Minibinder substitutions against ribonuclease VapC

The starting design is a 64-residue, three-helix minibinder that sits against ribonuclease VapC from Actinomycetota, mainly through its first and third helices. All structures and binding effects here come from computation rather than experiment.

Target sequence: MPEAVVLDAYAVLAFLDDEPGAEAVAEVLRSGEPWMTLVNLGEVAYIVECERGVEAAEEVWANLRAQERPGGGQAIRWLDVDEVLVRAAAKIKAGGGVSYADSFAAAAARILGCPVMTGDREFAVVEAAGIVVHWLPPPRVDAPVASGPMTG

Starting binder: MTLEERFAKKSAENRERVRYIVDYAERHGDERLLRKALEHGRIANPAIAELSLLNLIEEIEEAQ

This is the structural model for those sequences.
């Protein structure tokens, strides 16, 4: 039975840019049960727009939303941004050390009872708070660092 | 390898994947599979294209 896992923007960007973690993310997209919130997709989108322009961002958005697994069905499960999620994210953000966007991924993982897949080191703070993290490797040496997620 | 070199290599592999799927689809008269292969081959991001094309190849292999 495939296990649920939450992808944050780091995981998705690693996949999109063929970084060292890309194979693990691709495997989850093909045969796992990956979840995301639209907040974290928005983070992917603005980073792609900043780096490659609006058309690239729109294509990435459309393709990730439409992605299917073998045999049909959505590759990514999309957790609605509702009051339960927002309040959980706010509580995590208030604990400090994570961005608000990352707090949504952490909150989704808490609600679903599953890990977050990421290499973003600020998740060490949420790991200490009891959220399981499936760690991805760091980016390649000398690769340009993408603009970070929204802070605050 | 640079990001551009990794993308170029993956794009070349994707062109071979498209050829394989198209050949299969034409031999089996599968218009849906043919259309999907060509659509996925046009995806600009090579990692997304690869994922989508590998899913079609898995579909072919399960049908055999």
């Amino acid at each position: 039975m495939p296990e649920a896992v939450v992808l944050d923007a780091y995981a998705v960007l690693a996949f999109l840019d063929d970084e060292p973690g890309a194979e693990a993310v691709a495997e989850v997209l093909r045969s796992g049960e990956p979840w995301m919130t639209l907040v974290n997709l928005g983070e992917v989108a603005y980073i792609v727009e900043c780096e490659r322009g609006v058309e690239a961002a729109e294509e990435v958005w459309a393709n990730l939303r439409a992605q299917e697994r073998p045999g049909g069905g959505q590759a990514i499960r999309w957790l609605d941004v509702d009051e339960v999620l927002v309040r959980a994210a706010a509580k995590i953000k208030a604990g400090g050390g994570v961005s608000y966007a990352d707090s949504f991924a952490a909150a989704a993982a808490r609600i679903l009872g599953c890990p977050v897949m990421t290499g973003d080191r600020e998740f060490a703070v949420v790991e200490a708070a009891g959220i399981v993290v499936h760690w991805l490797p760091p980016p390649r040496v000398d690769a340009p660092v993408a603009s970070g997620p929204m802070t605050g | 390898m640079t990001l551009e070199e990794r993308f170029a290599k993956k794009s070349a592999e994707n062109r071979e994947r498209v050829r394989y799927i198209v050949d299969y689809a034409e031999r089996h008269g599968d218009e849906r599979l043919l259309r999907k292969a060509l659509e996925h081959g046009r995806i600009a991001n090579p990692a997304i294209a690869e994922l989508s094309l590998l899913n079609l190849i898995e579909e072919i292999e399960e049908a055999q």

Binder helix 1 faces an acidic patch, with L3 and F7 against target D17, and R6 and K10 paired with target D18. Binder N45, in a loop, hydrogen bonds to the target L16 backbone. In helix 3, A47, I48 and L51 cover a largely nonpolar surface around target F15, L16, L29 and V60, while S52, N55 and E58 reach target Q67, E68 and P70.

1. The binder receives F7L+N55F, and the predicted outcome is an improvement. N55 hydrogen bonds to the target E68 backbone and touches P70, whereas F55 spreads across target R30, Q67 through P70, and A75. L7 keeps the contact with target D17, and binder R6 switches its salt bridge from target D18 to E19. The ring's broad coverage plausibly outweighs the lost hydrogen bond, though neither substitution is tested alone. This mutant becomes the baseline, the design on which further substitutions are made.

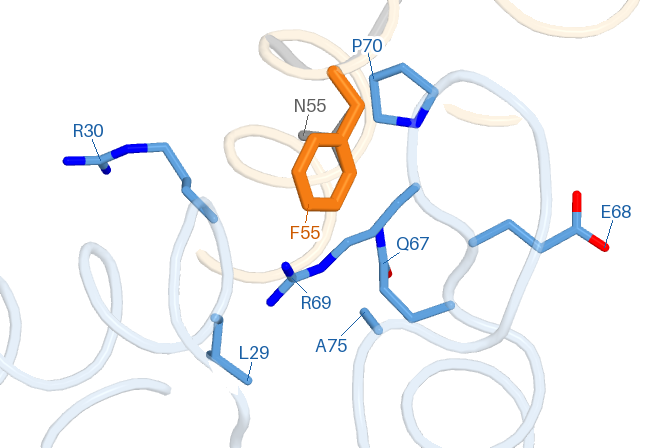
N55F beside target R30, Q67 through P70 and A75, with the old side chain gray, the new one orange and target residues blue. Dashes in these pictures mark polar contacts in a single prediction; a bond that most other predictions lack is treated as absent in the text.

2. The R6F+E59Y mutant is predicted to grip the target far less tightly than the baseline. R6 hydrogen bonds to the target D17 and D18 backbones and pairs with E19, while F6 only rests against D18. In helix 3, Y59 loses the contact with target P70. A ring supplies neither arginine's charge nor its hydrogen bonds, which probably contributes.

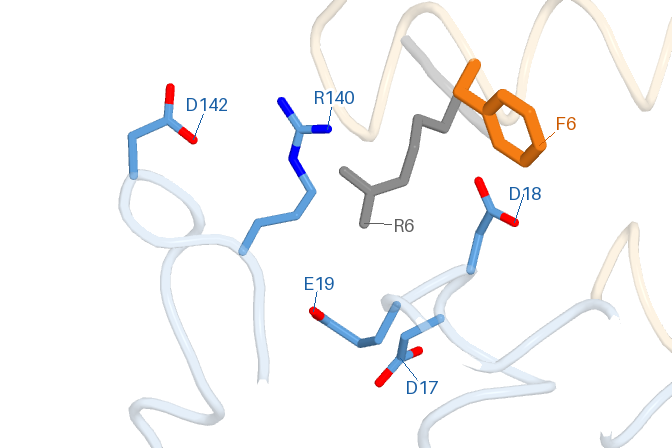
R6F beside target D17, D18 and E19.

3. N45M+L51Q: predicted binding deteriorates sharply versus the baseline. M45 adds contacts with target R52 and V60 but cannot hydrogen bond to L16 as asparagine does. Q51 trades leucine's contacts with target F15, L29, R30 and Q67 for a backbone hydrogen bond to A26, likely a poor exchange on this nonpolar surface.

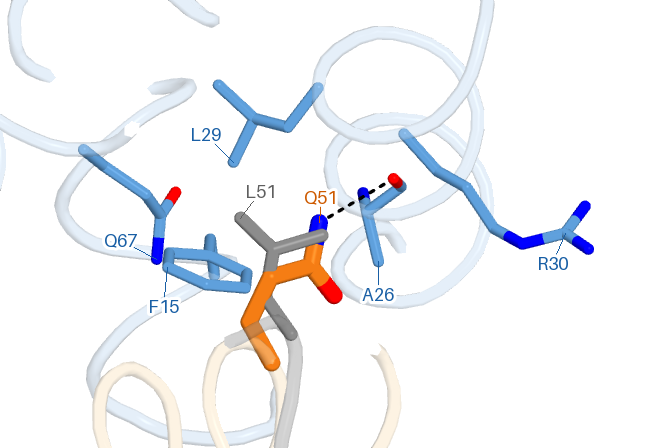
L51Q among target F15, A26, L29, R30 and Q67.

4. With L3F+I43Q+I48V+F55Q, the predicted outcome is a large decline. The mutant has no reliable modelled position, so its contacts are unknown. It shrinks I48, which covers target L16, V60, N63 and L64, and replaces the F55 ring with a polar group. Either could cost packing, but the four effects cannot be separated.

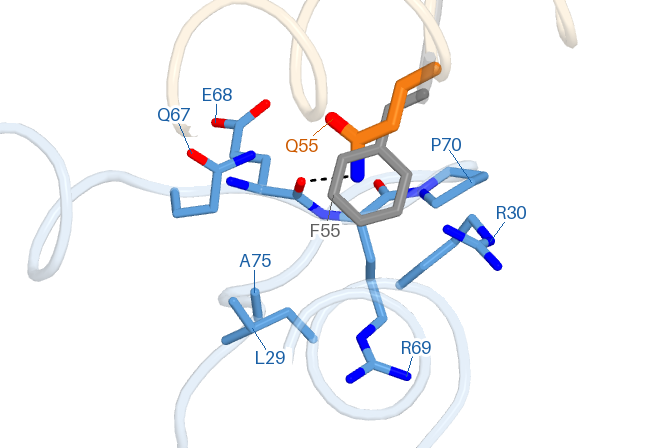
F55Q near target R30, Q67 through P70 and A75.

5. The L3E+L51I mutant is expected to hold the target less tightly. E3 gains a salt bridge to target R52 but brings negative charge close to D17 and E19. I51 keeps most of leucine's partners, exchanging target L29 for A26. Repulsion, a poorer fit for the branched isoleucine, or both may be responsible.

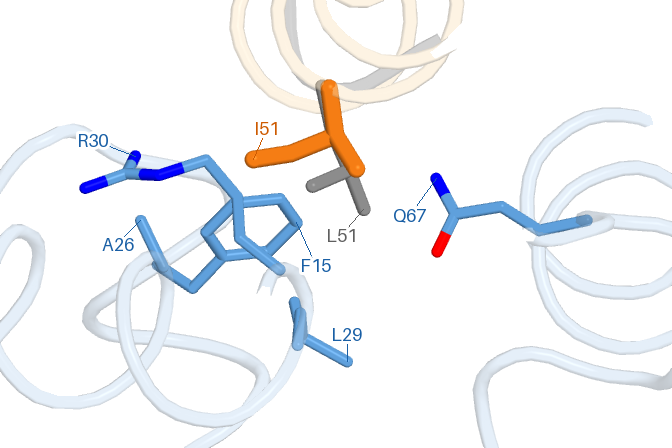
L51I among target F15, A26, L29, R30 and Q67.

6. R6Y+I43R+A47F+F55E: computed binding falls far below the baseline. The binder cannot be placed with confidence. It gives up the R6 charge and the F55 ring, and puts a bulky group where A47 fits against target F15 and L16, all plausible liabilities.

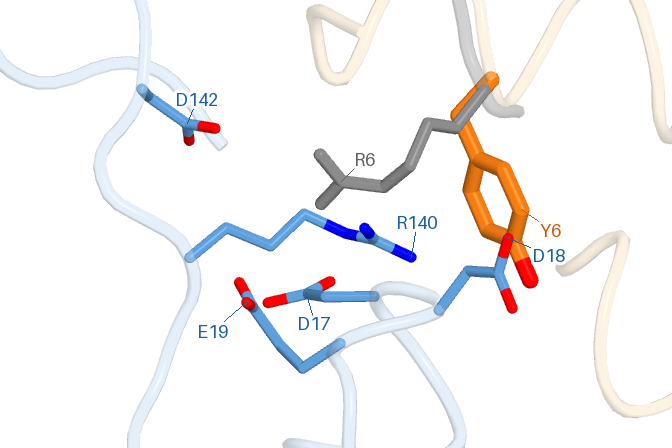
R6Y near target D17, D18 and E19, with the mutant laid onto the baseline's pose.

7. The substitutions L3H+K10E+I43F+S52N bring a large predicted decline. The binding geometry is uncertain, so contacts offer no explanation. On chemical grounds, E10 puts an acid where lysine pairs with target D18, and N52 may not reproduce serine's hydrogen bond to target Q67.

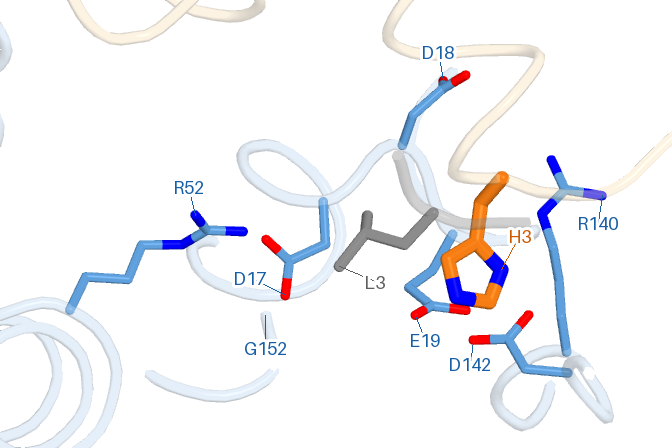
L3H near target D17, E19 and R52, superimposed on the baseline's pose.

8. The L3Q+K36F+A47L+E58Q mutant has a weaker predicted grip. Q3 adds hydrogen bonds to target E19 and the D17 backbone, and L47 extends to target D18. However, Q58 leaves target P70, binder K10 loses its packing against target D18, and binder I48 loses target L64. Position 36, in helix 2, makes no lasting contact either way. The new bonds apparently do not offset the losses.

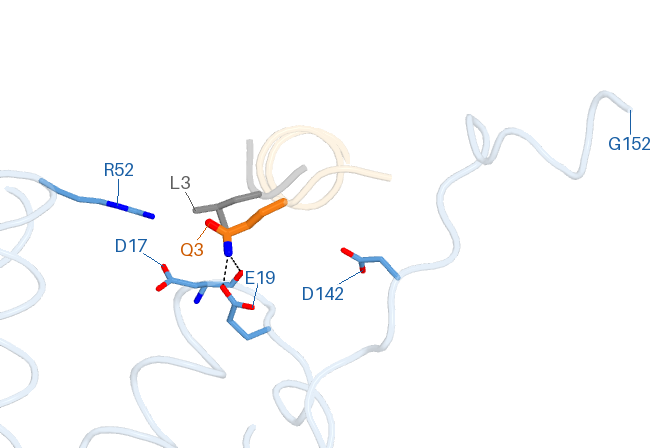
L3Q beside target D17, E19 and R52.

9. R6M+N45M+L51Y+F55M: predicted binding drops steeply from the baseline. No dependable placement emerges. The substitutions remove the side chains that hydrogen bond to the target backbone from L16 to D18 and reshape two broad packing contacts, so no single cause can be assigned.

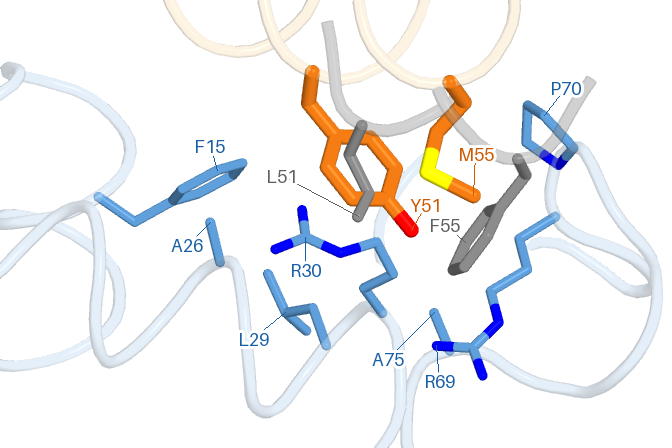
L51Y+F55M near target F15, L29, R30, P70 and A75.

10. For K10D+I48R+L51T+E59F, the computed outcome is a large decline. How this mutant sits is unresolved. D10 would face acidic target D18, R48 would bring charge among target L16, V60 and L64, and T51 is shorter and more polar than leucine. Each looks poorly matched to its surroundings.

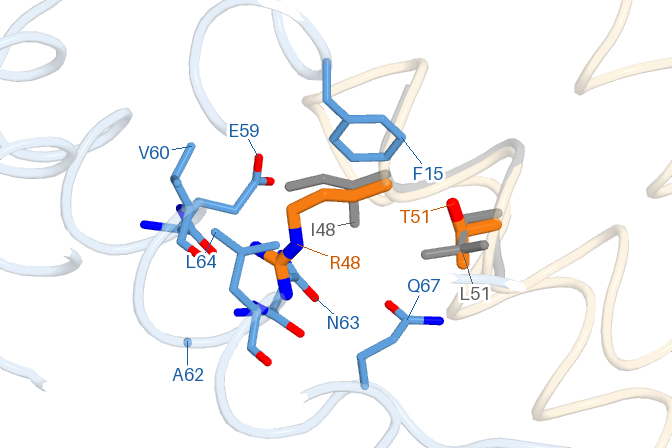
I48R+L51T near target F15, V60, N63 and L64, overlaid on the baseline's pose.

11. The L3K+E62R mutant is predicted to grip more tightly. K3 keeps the contact with target D17, although it lies near the like-charged target R52, and binder R6 gains packing against target D18. In helix 3, R62 grazes target P70, where E62 has no steady partner. The contact changes are modest, so added positive charge facing an acidic target may be the explanation. Both substitutions enter the baseline.

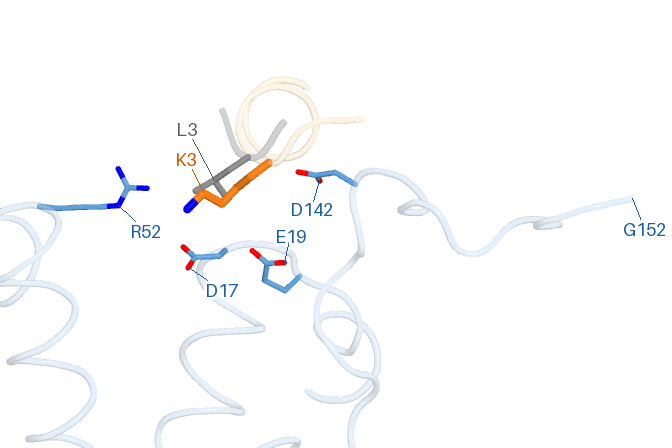
L3K beside target D17, E19 and R52.

12. K3L+S52A: modelled binding deteriorates greatly versus the new baseline. L3 still touches target D17 but lacks the charge, and A52 loses the hydrogen bond to target Q67. Since leucine at position 3 is tolerated in earlier baselines, the size of the drop suggests that the serine hydroxyl matters, though S52A is not isolated.

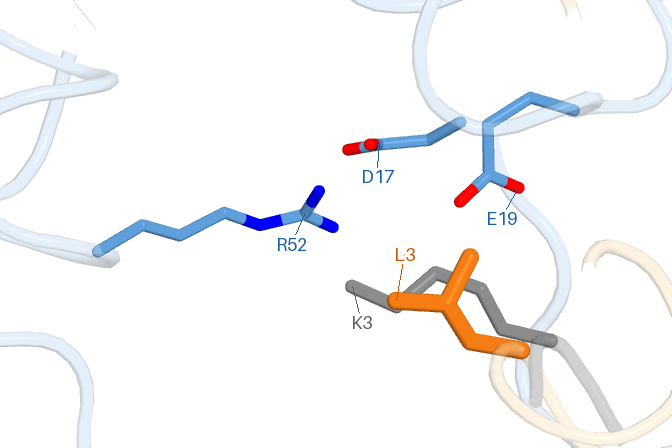
K3L beside target D17, E19 and R52.

13. Introducing K3E+A44K leads to a predicted decline. As in mutant 5, E3 pairs with target R52 while sitting near D17 and E19, suggesting that this salt bridge does not make up for the repulsion. K44 keeps its backbone hydrogen bond to target E59 and adds packing there, but binder N45 loses its own bond to that residue.

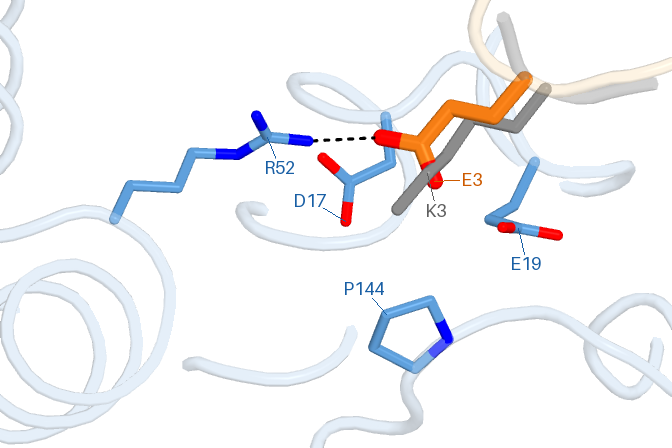
K3E among target D17, E19 and R52.

14. The I43H+A47L+E59H+R62M mutant is computed to bind far less tightly. H43 adds a hydrogen bond to target N63, and H59 and M62 both touch target P70. L47 keeps target F15 but loses L16, while binder R6 loses its bonds to target D17 and E19. The larger residue at 47 may displace helix 1, although any of the four could contribute.

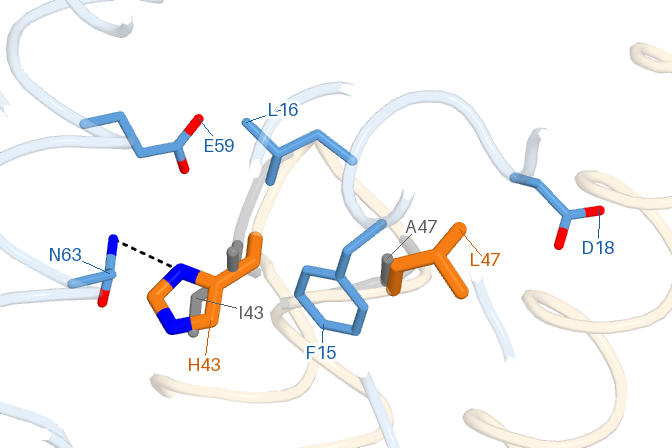
A47L+I43H near target F15, L16, E59 and N63.

15. N45F+E58Y: predicted binding weakens relative to the baseline. F45 lies against target L16, R52, A56 and V60 but loses the hydrogen bonds to L16 and E59, and Y58 only brushes target P70. As with M45, wider nonpolar contact does not appear to replace asparagine's bond to the target backbone.

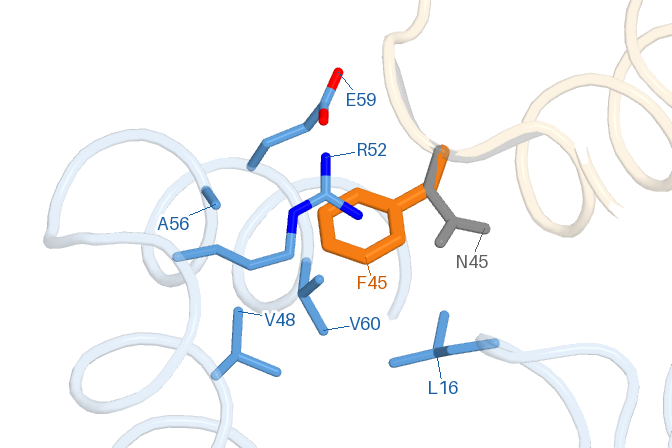
N45F among target L16, R52, A56 and V60.

16. The change K3N+L7T+N45Y+L51Y yields a large predicted decline. N3 and T7 largely let go of target D17, and binder R6 loses its hydrogen bond there. Y45 bonds to target R52 instead of the L16 backbone, and Y51 bonds to the target L29 backbone but leaves F15. The new polar contacts seem a poor substitute for the old ones.

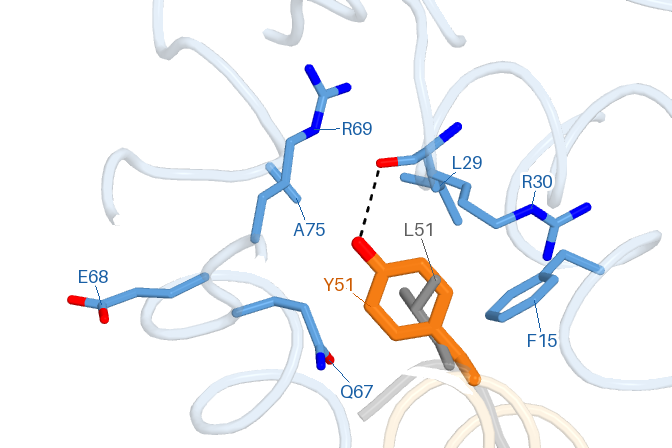
L51Y among target F15, L29, R30 and Q67.

17. The R15A+R17L+A44P+A47S mutant is expected to grip more tightly. S47 keeps alanine's contacts with target F15 and L16 and adds a hydrogen bond to the F15 backbone. P44 rests against target E59 and may stiffen the loop, although binder positions 44 and 45 both lose their backbone bonds to that residue. Binder positions 15 and 17, in helix 1, have no steady target contact before or after. The serine's bond is a plausible source of the gain, but it is not isolated. All four substitutions carry forward.

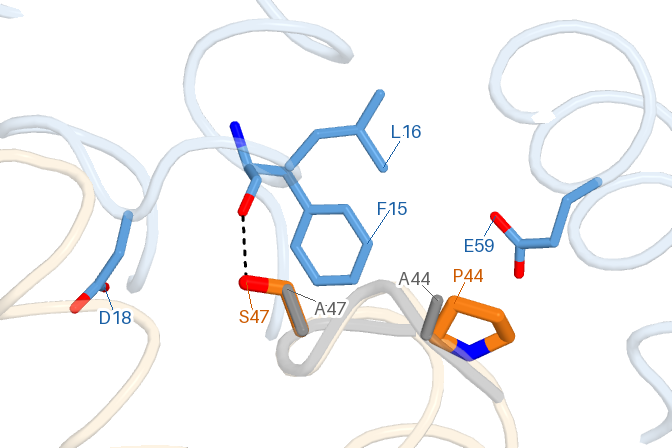
A47S+A44P beside target F15, L16 and E59.

18. I48E+L54A: predicted binding falls well below the baseline. E48 keeps target L16 and V60 but loses N63 and L64, and A54 scarcely reaches target R30, which leucine lies against. Placing a carboxylate among nonpolar residues is probably costly, and the smaller alanine may add to the loss.

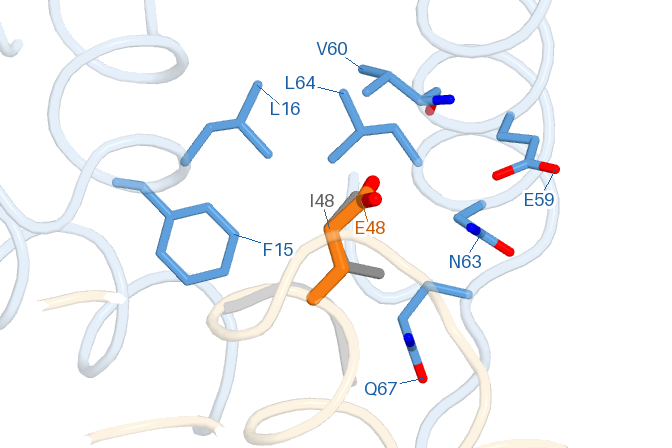
I48E among target L16, V60, N63 and L64.

The best design overall is mutant 17, which carries L3K+F7L+R15A+R17L+A44P+A47S+N55F+E62R relative to the start. Its predicted binding is far better than the starting design's, and its interface is modelled with confidence.

Final binder: MTKEERLAKKSAENAELVRYIVDYAERHGDERLLRKALEHGRIPNPSIAELSLLFLIEEIERAQ

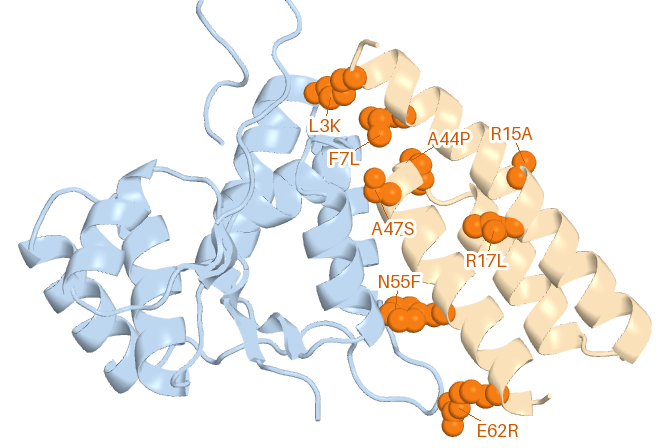
The final complex, with the target pale blue, the binder pale orange and side chains that differ from the start as orange spheres.

Because every mutant combines substitutions, preferences at single positions are inferences. Against the target's acidic D17 to E19 patch, the predictions favor a positively charged helix 1. In the final model, binder K3 forms salt bridges with target D17 and E51, R6 bonds to the patch's backbone and to E19, and K10 lies against D18. Acids at binder positions 3 or 10, and replacements for R6, appear only in mutants with weaker predicted binding.

In the middle of the interface, the predictions favor aliphatic I48 and L51 over target F15, L16, L29, V60 and L64, flanked by small hydrogen bonding side chains: binder N45 and S47 to the target backbone, and S52 to target Q67. Further along helix 3, they favor an aromatic F55 between target R30 and the loop around P70, with binder L54 beside it. They disfavor charged or polar groups at binder positions 48, 51 and 55, and bulky residues at 45 and 47, even when these add contacts.